The target is SAT2 from Bugula neritina, possibly a single domain of the full protein. Its binding site combines a helical face, where hydrophobic side chains lie among lysines, with neighboring loops.

Target sequence: MAAIIRDVEQKDFTELRSLMLENAARQDLGVTRLPSVEKLAIDCLKSQPPKFNCLVCEEGDRIVGYAIYSFGYSTWMARVLNIDDFHTQPHCEYEVKYKLLKRLIKIAIEKDCKRTAWTSSASDHDEFWTKQGAVDVTVTEAWHQCRVDKSNFNTSKLK

Starting minibinder, 63 residues: RFTERERERNAGQFRFLYRIMEDILRHDDLDGEQRELLLRRYTDFMREYGDDEEAEAFYERYR

Predicted starting complex, target first:
């Protein structure tokens, strides 16, 4: 059965949310923070501009994977496509992941992006990504990912 | 324009992107406007990478 990559539609959000929960559980992430089906659909399809963009992998009449992406701006690279989430069900062959990534790259070229980037957990740092030429910039360039959560926005102790 | 060091550092990524672009142009159902956009954008990138002759050949091959 061939996987078809398409934009998410209103009908998909119940299955999409289930896949997001599956991905969160696989990574041992808290699931209580995940938006409702209704909130996801509003944020993606109704908001102007959309809060996120989403591709789905369809096999038959089921959704077996998804990608969440957004656009950023690098002062050196101009527009970039960020892969905010990327997941396929365990039974999916390499080809399904490849098709999803191919569509993301096609979008990046269409939107004049110079880079695609994502952050992975240690458990997701696998052969699929390195086979696509991905570079781990923490290792190769010593870039660090940092954040300050809302509870700490007004603290003079950040150094 | 990419420097020589930048080209060497990114060679694997550029080879993979080249393969992806060939797959798209050979196998995706593209209309003429979409095909032209992808070709122009990718061959512009190839010229920035320093491969001007291949960019021209690539454009003609897939136009």
């Amino acid at each position: 059965m061939a996987a078809i990559i398409r934009d998410v539609e209103q009908k998909d959000f119940t299955e999409l949310r289930s896949l997001m929960l599956e991905n969160a559980a696989r990574q041992d992430l808290g699931v209580t923070r995940l938006p409702s089906v209704e909130k996801l659909a509003i944020d993606c399809l109704k908001s102007q501009p959309p809060k996120f963009n989403c591709l789905v992998c369809e096999e038959g009449d089921r959704i077996v994977g998804y990608a969440i992406y957004s656009f950023g701006y690098s002062t050196w690279m101009a527009r970039v496509l960020n892969i905010d989430d990327f997941h396929t069900q365990p039974h999916c062959e390499y080809e399904v992941k490849y098709k999803l990534l191919k569509r993301l790259i096609k979008i990046a070229i269409e939107k004049d992006c110079k880079r695609t980037a994502w952050t992975s957990s240690a458990s997701d740092h696998d052969e699929f990504w390195t086979k696509q030429g991905a570079v781990d910039v923490t290792v190769t360039e010593a870039w660090h990912q940092c954040r300050v959560d809302k509870s700490n926005f007004n603290t003079s102790k950040l150094k | 324009r990419f420097t020589e060091r930048e080209r060497e550092r990114n060679a694997g990524q550029f080879r993979f992107l080249y393969r992806i672009m060939e797959d798209i142009l050979r196998h995706d159902d593209l209309d003429g406007e979409q095909r032209e956009l992808l070709l122009r954008r990718y061959t512009d990138f190839m010229r920035e990478y320093g491969d001007d002759e291949e960019a021209e050949a690539f454009y003609e091959r897939y136009r």

The binder's first helix initially rests against target Tyr98, Lys102 and Ile105, and its second against Ile109, Glu110 and Asp112. All structures and binding effects here are computed, and none has been tested experimentally. Mutations are in the binder, and each mutant is compared with the parent sequence, the best design so far.

## Mutant 1

What does E48Q do in the second helix?

Prediction: Affinity is expected to stay about the same. Neither glutamate nor glutamine holds a steady target contact, and the parent sequence stays.

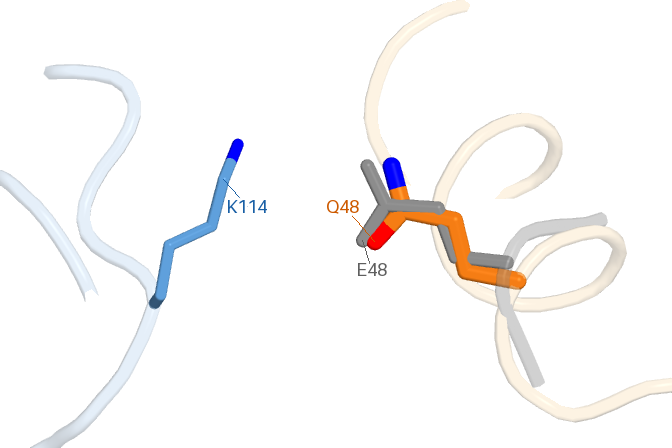
E48Q near target Lys114, with the old side chain gray, the new orange and target residues blue. Dashes in these pictures mark polar contacts in a single prediction; the text follows the consensus of the predictions, so the two can differ.

## Mutant 2

How does R41Q, also in the second helix, fare?

Prediction: Little change in affinity is expected, so Arg41 remains. Glutamine still touches target Ile109 and Asp112 but loses arginine's backbone hydrogen bonds and Asp112 salt bridge. Gains elsewhere may compensate: binder Leu37 meets target Glu110, and binder Glu48 pairs with target Lys114.

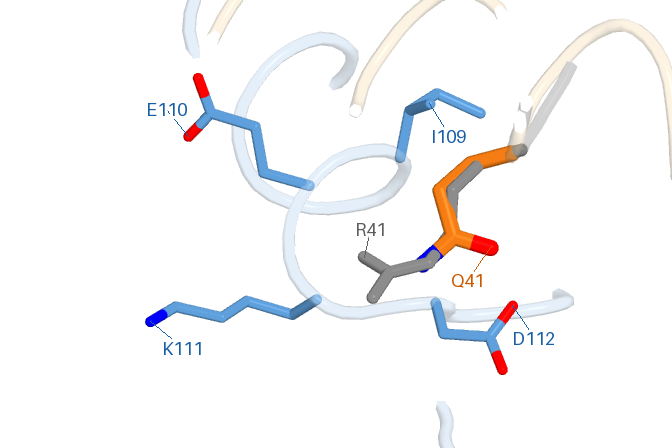
R41Q beside target Ile109, Glu110 and Asp112.

## Mutant 3

And R41N?

Prediction: This mutation is expected to enhance affinity and enters the parent sequence. Asparagine also gives up the salt bridge and gains the Leu37 and Glu48 contacts, but its shorter amide keeps the hydrogen bonds to the backbone of target Ile109 and Glu110. Having both may explain its advantage.

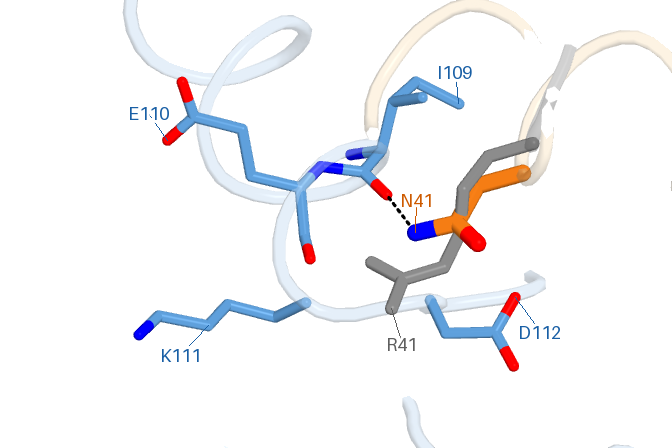
R41N beside target Ile109, Glu110 and Asp112.

## Mutant 4

What follows from F16Q and L38A, one in each helix?

Prediction: The pair is expected to reduce affinity greatly and is dropped. No reliable bound arrangement emerges. Phe16 lay against target Leu101 and Gln132, and Leu38 against Lys106, Ile109 and Glu110, so lost hydrophobic packing at either position could be responsible.

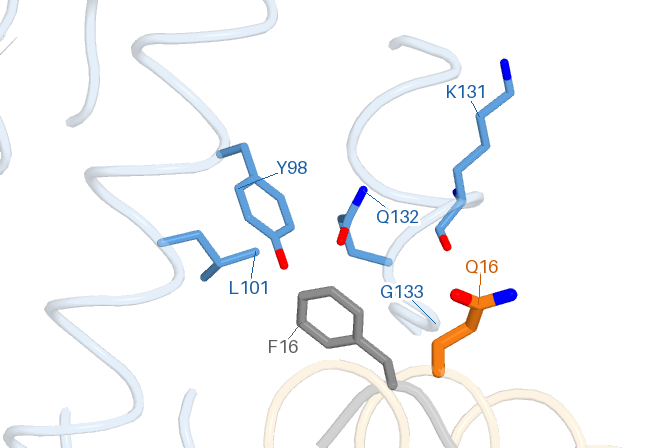
F16Q near target Tyr98, Leu101 and Gln132.

## Mutant 5

What about F16S with L17V in the first helix?

Prediction: A large drop in affinity is expected, and neither is kept. Ser16 only grazes target Gln132 and Gly133, while Val17 loses leucine's faint contact with Ile109. Binder Gln13 also lets go of target Gly133. The smaller side chains probably leave this face underfilled.

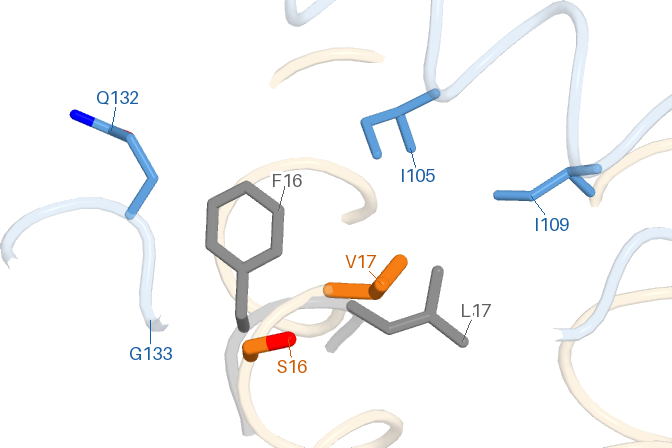
F16S and L17V, with the old binder superimposed, near target Ile105, Ile109, Gln132 and Gly133.

## Mutant 6

How does Q13E in the first helix combine with N41R?

Prediction: Together they are expected to reduce affinity sharply and are discarded. Glu13 trades a hydrogen bond to the target's Gly133 backbone for a salt bridge with Arg115, and Arg41 lacks asparagine's backbone bonds here. The new charge pair apparently cannot offset these losses.

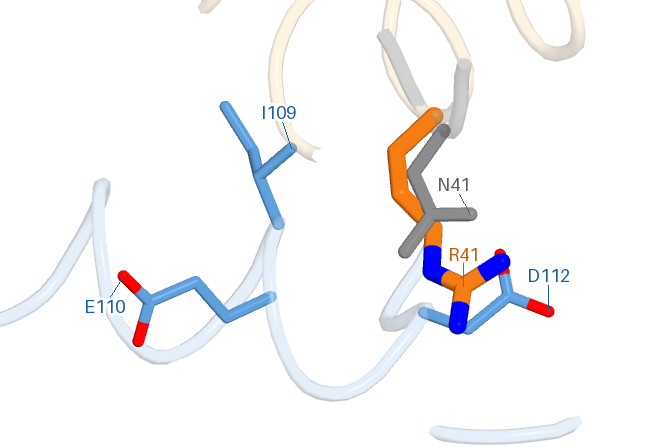
N41R beside target Ile109, Glu110 and Asp112.

## Mutant 7

Does T43V in the second helix matter?

Prediction: It is expected to reduce affinity, so Thr43 stays. Neither residue steadily touches the target, leaving the result unexplained by contacts.

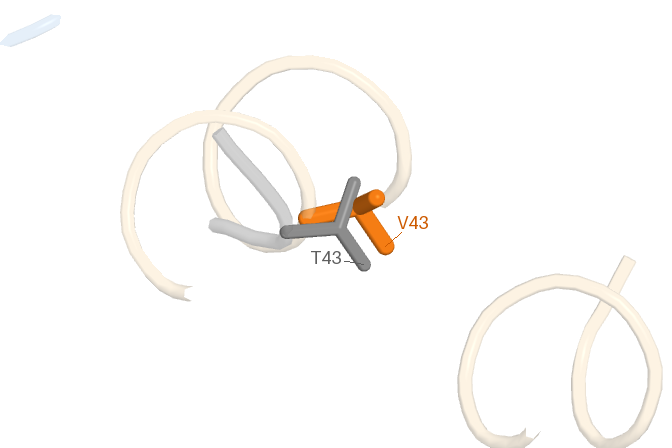
T43V, with no target residue close enough to show.

## Mutant 8

What is the effect of I20K in the first helix?

Prediction: Much lower affinity is expected, with no dependable placement on the target. Ile20, which is retained, nestles against target Tyr98, Lys102 and Ile105. Lysine would probably bury a charge there, close to the positive Lys102.

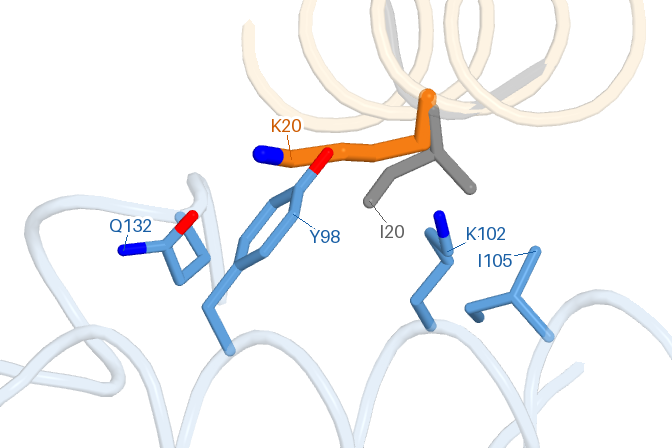
I20K, overlaid on the parent complex, near target Tyr98, Lys102 and Ile105.

## Mutant 9

How do F16N and E48H perform together?

Prediction: They are expected to reduce affinity and are set aside. Asn16 leaves target Leu101 but hydrogen-bonds to the Gln132 backbone, and binder Arg19 also bonds to Gln132. His48 loses the salt bridge to target Lys114. Either mutation could carry the cost.

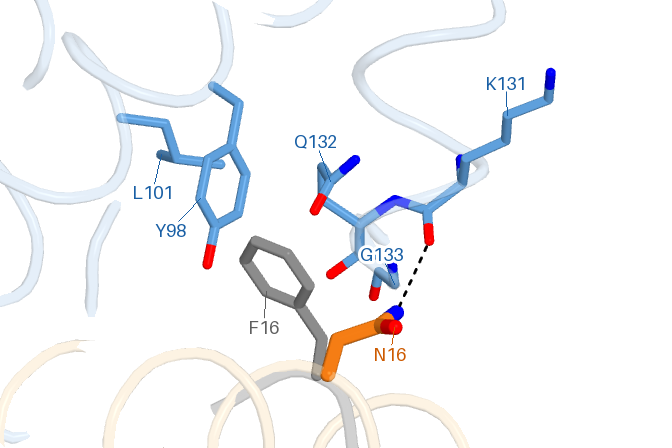
F16N near target Tyr98, Leu101 and Gln132.

## Mutant 10

What happens with F16M plus D51E, a loop mutation?

Prediction: This pair is expected to enhance affinity and joins the parent sequence. Met16 keeps phenylalanine's contact with target Gln132 but not Leu101, and position 51 has no steady partner before or after. Methionine preserves nonpolar character, though the contacts do not account for the gain.

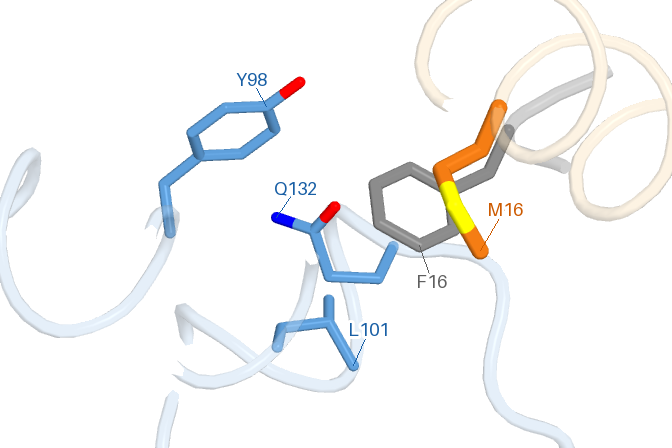
F16M near target Tyr98, Leu101 and Gln132.

## Mutant 11

What comes of L30D, in the loop between the first two helices, with N41R?

Prediction: Affinity is expected to fall steeply, so the parent sequence stands. Asp30 forms a salt bridge with target Lys106, which leucine only brushed. Arg41 keeps the backbone bonds and adds a bridge to target Asp112. These contacts look favorable and do not explain the decline.

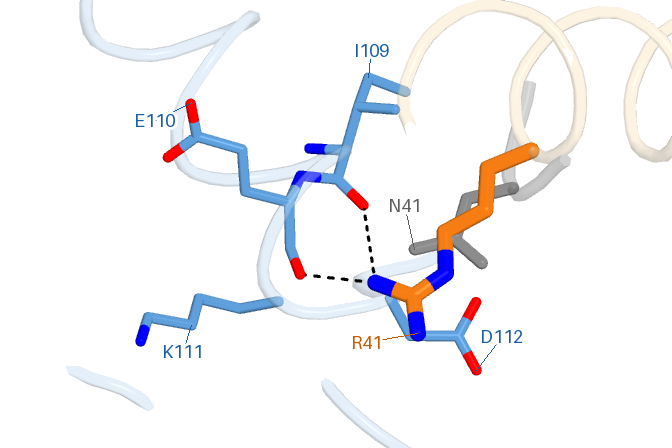
N41R beside target Ile109, Glu110 and Asp112.

## Mutant 12

How does I24G in the first helix fare alongside E48D?

Prediction: The combination is expected to reduce affinity severely and is rejected. Its position on the target becomes uncertain. Glycine removes Ile24's packing against target Lys102 and Lys106 and may loosen the helix, while the shorter Asp48 might not reach target Lys114 as glutamate did.

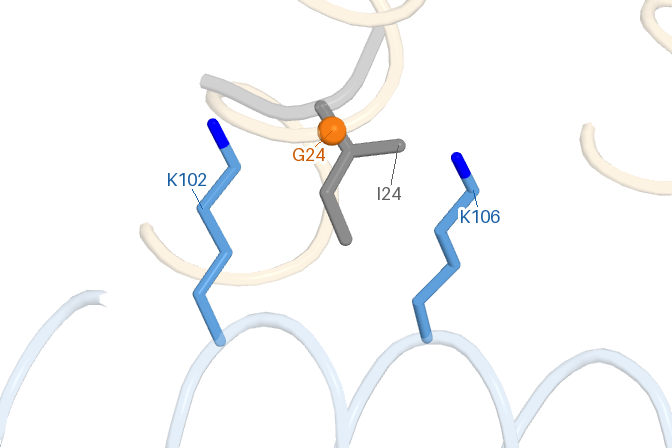
I24G, overlaid on the parent complex, near target Lys102 and Lys106.

## Mutant 13

What about Y18R in the first helix with N41R?

Prediction: Reduced affinity is expected, and neither mutation is adopted. Position 18 has no steady target contact either way. Arg41 regains its bridge to target Asp112, but binder Leu37 and Leu38 leave target Glu110, and binder Glu48 leaves Lys114. The long arginine may seat the second helix less well.

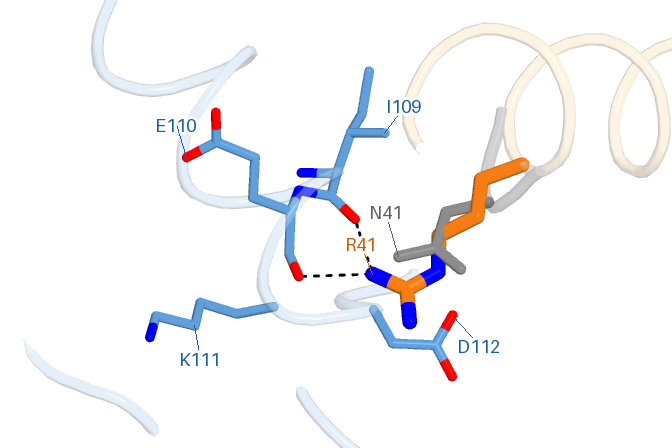
N41R beside target Ile109, Glu110 and Asp112.

## Mutant 14

What do L17F and E48Y do together?

Prediction: They are expected to enhance affinity, and both pass into the parent sequence. Where Leu17 only skimmed target Ile105 and Ile109, Phe17 packs against both, plus Arg115 and Thr116. Tyr48 exchanges the salt bridge for packing with target Met77 and Lys114 and a hydrogen bond to the Trp76 backbone. Binder Gln13 switches its backbone bond from target Gly133 to Thr116. The rings probably fill unused space, though their separate contributions are unknown.

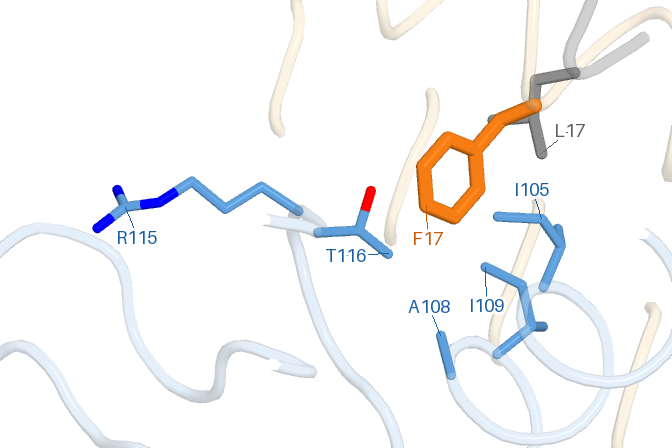
L17F among target Ile105, Ile109, Arg115 and Thr116.

## Mutant 15

How do Q13M and L37M compare with the parent sequence?

Prediction: Affinity is expected to be essentially unchanged, and they are not retained. Met13 still touches target Arg115 but loses the Thr116 hydrogen bond, while Met37 meets target Glu110 as leucine did. That bond appears dispensable in this combination.

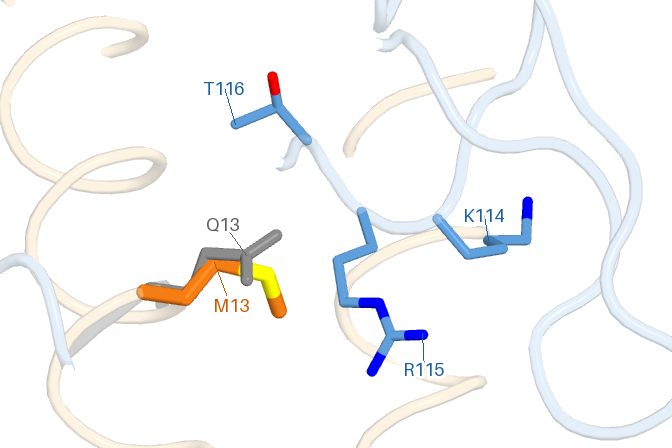
Q13M near target Lys114, Arg115 and Thr116.

## Mutant 16

What results from R9N in the first helix with N41T?

Prediction: These mutations are expected to reduce affinity substantially and are left out. Asn9 loses arginine's salt bridge to target Glu141, and Thr41 loses the bonds to the target's Ile109 and Glu110 backbone. Binder Asp28 also parts from target Lys106. Any of these losses could contribute.

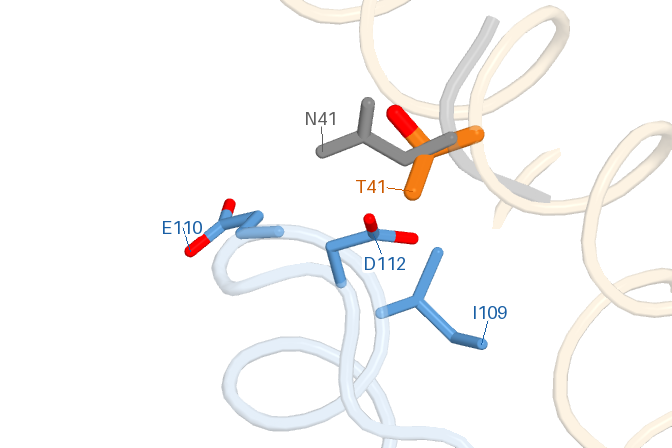
N41T beside target Ile109, Glu110 and Asp112.

## What the target favors

Mutant 14 is the best design overall, carrying F16M, L17F, R41N, E48Y and D51E. It is predicted to bind far better than the starting design, with a confidently modeled interface.

Final sequence: RFTERERERNAGQFRMFYRIMEDILRHDDLDGEQRELLLRNYTDFMRYYGEDEEAEAFYERYR

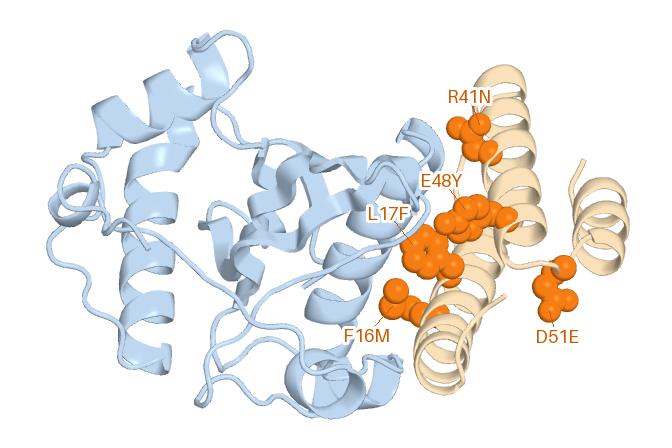
The final complex, with the target pale blue, the binder pale orange and mutated side chains as orange spheres.

The predictions favor hydrophobic binder residues at 16, 17, 20, 24 and 38, covering target Gln132 and the helical face from Tyr98 to Ile109. Ile20 has the most direct support, since it was mutated alone. Asparagine is preferred at 41, where it bonds to the target backbone, and the aromatic pair Phe17 and Tyr48 extends coverage toward target Thr116 and Met77.

Around this core, binder Arg9 pairs with target Glu141, and binder Asp23 and Asp28 meet the target's lysines, though none was tested alone. The predictions argue against lysine at 20, valine at 43, and combinations that make core residues small or polar or restore Arg41. An added salt bridge is no guarantee of better predicted affinity.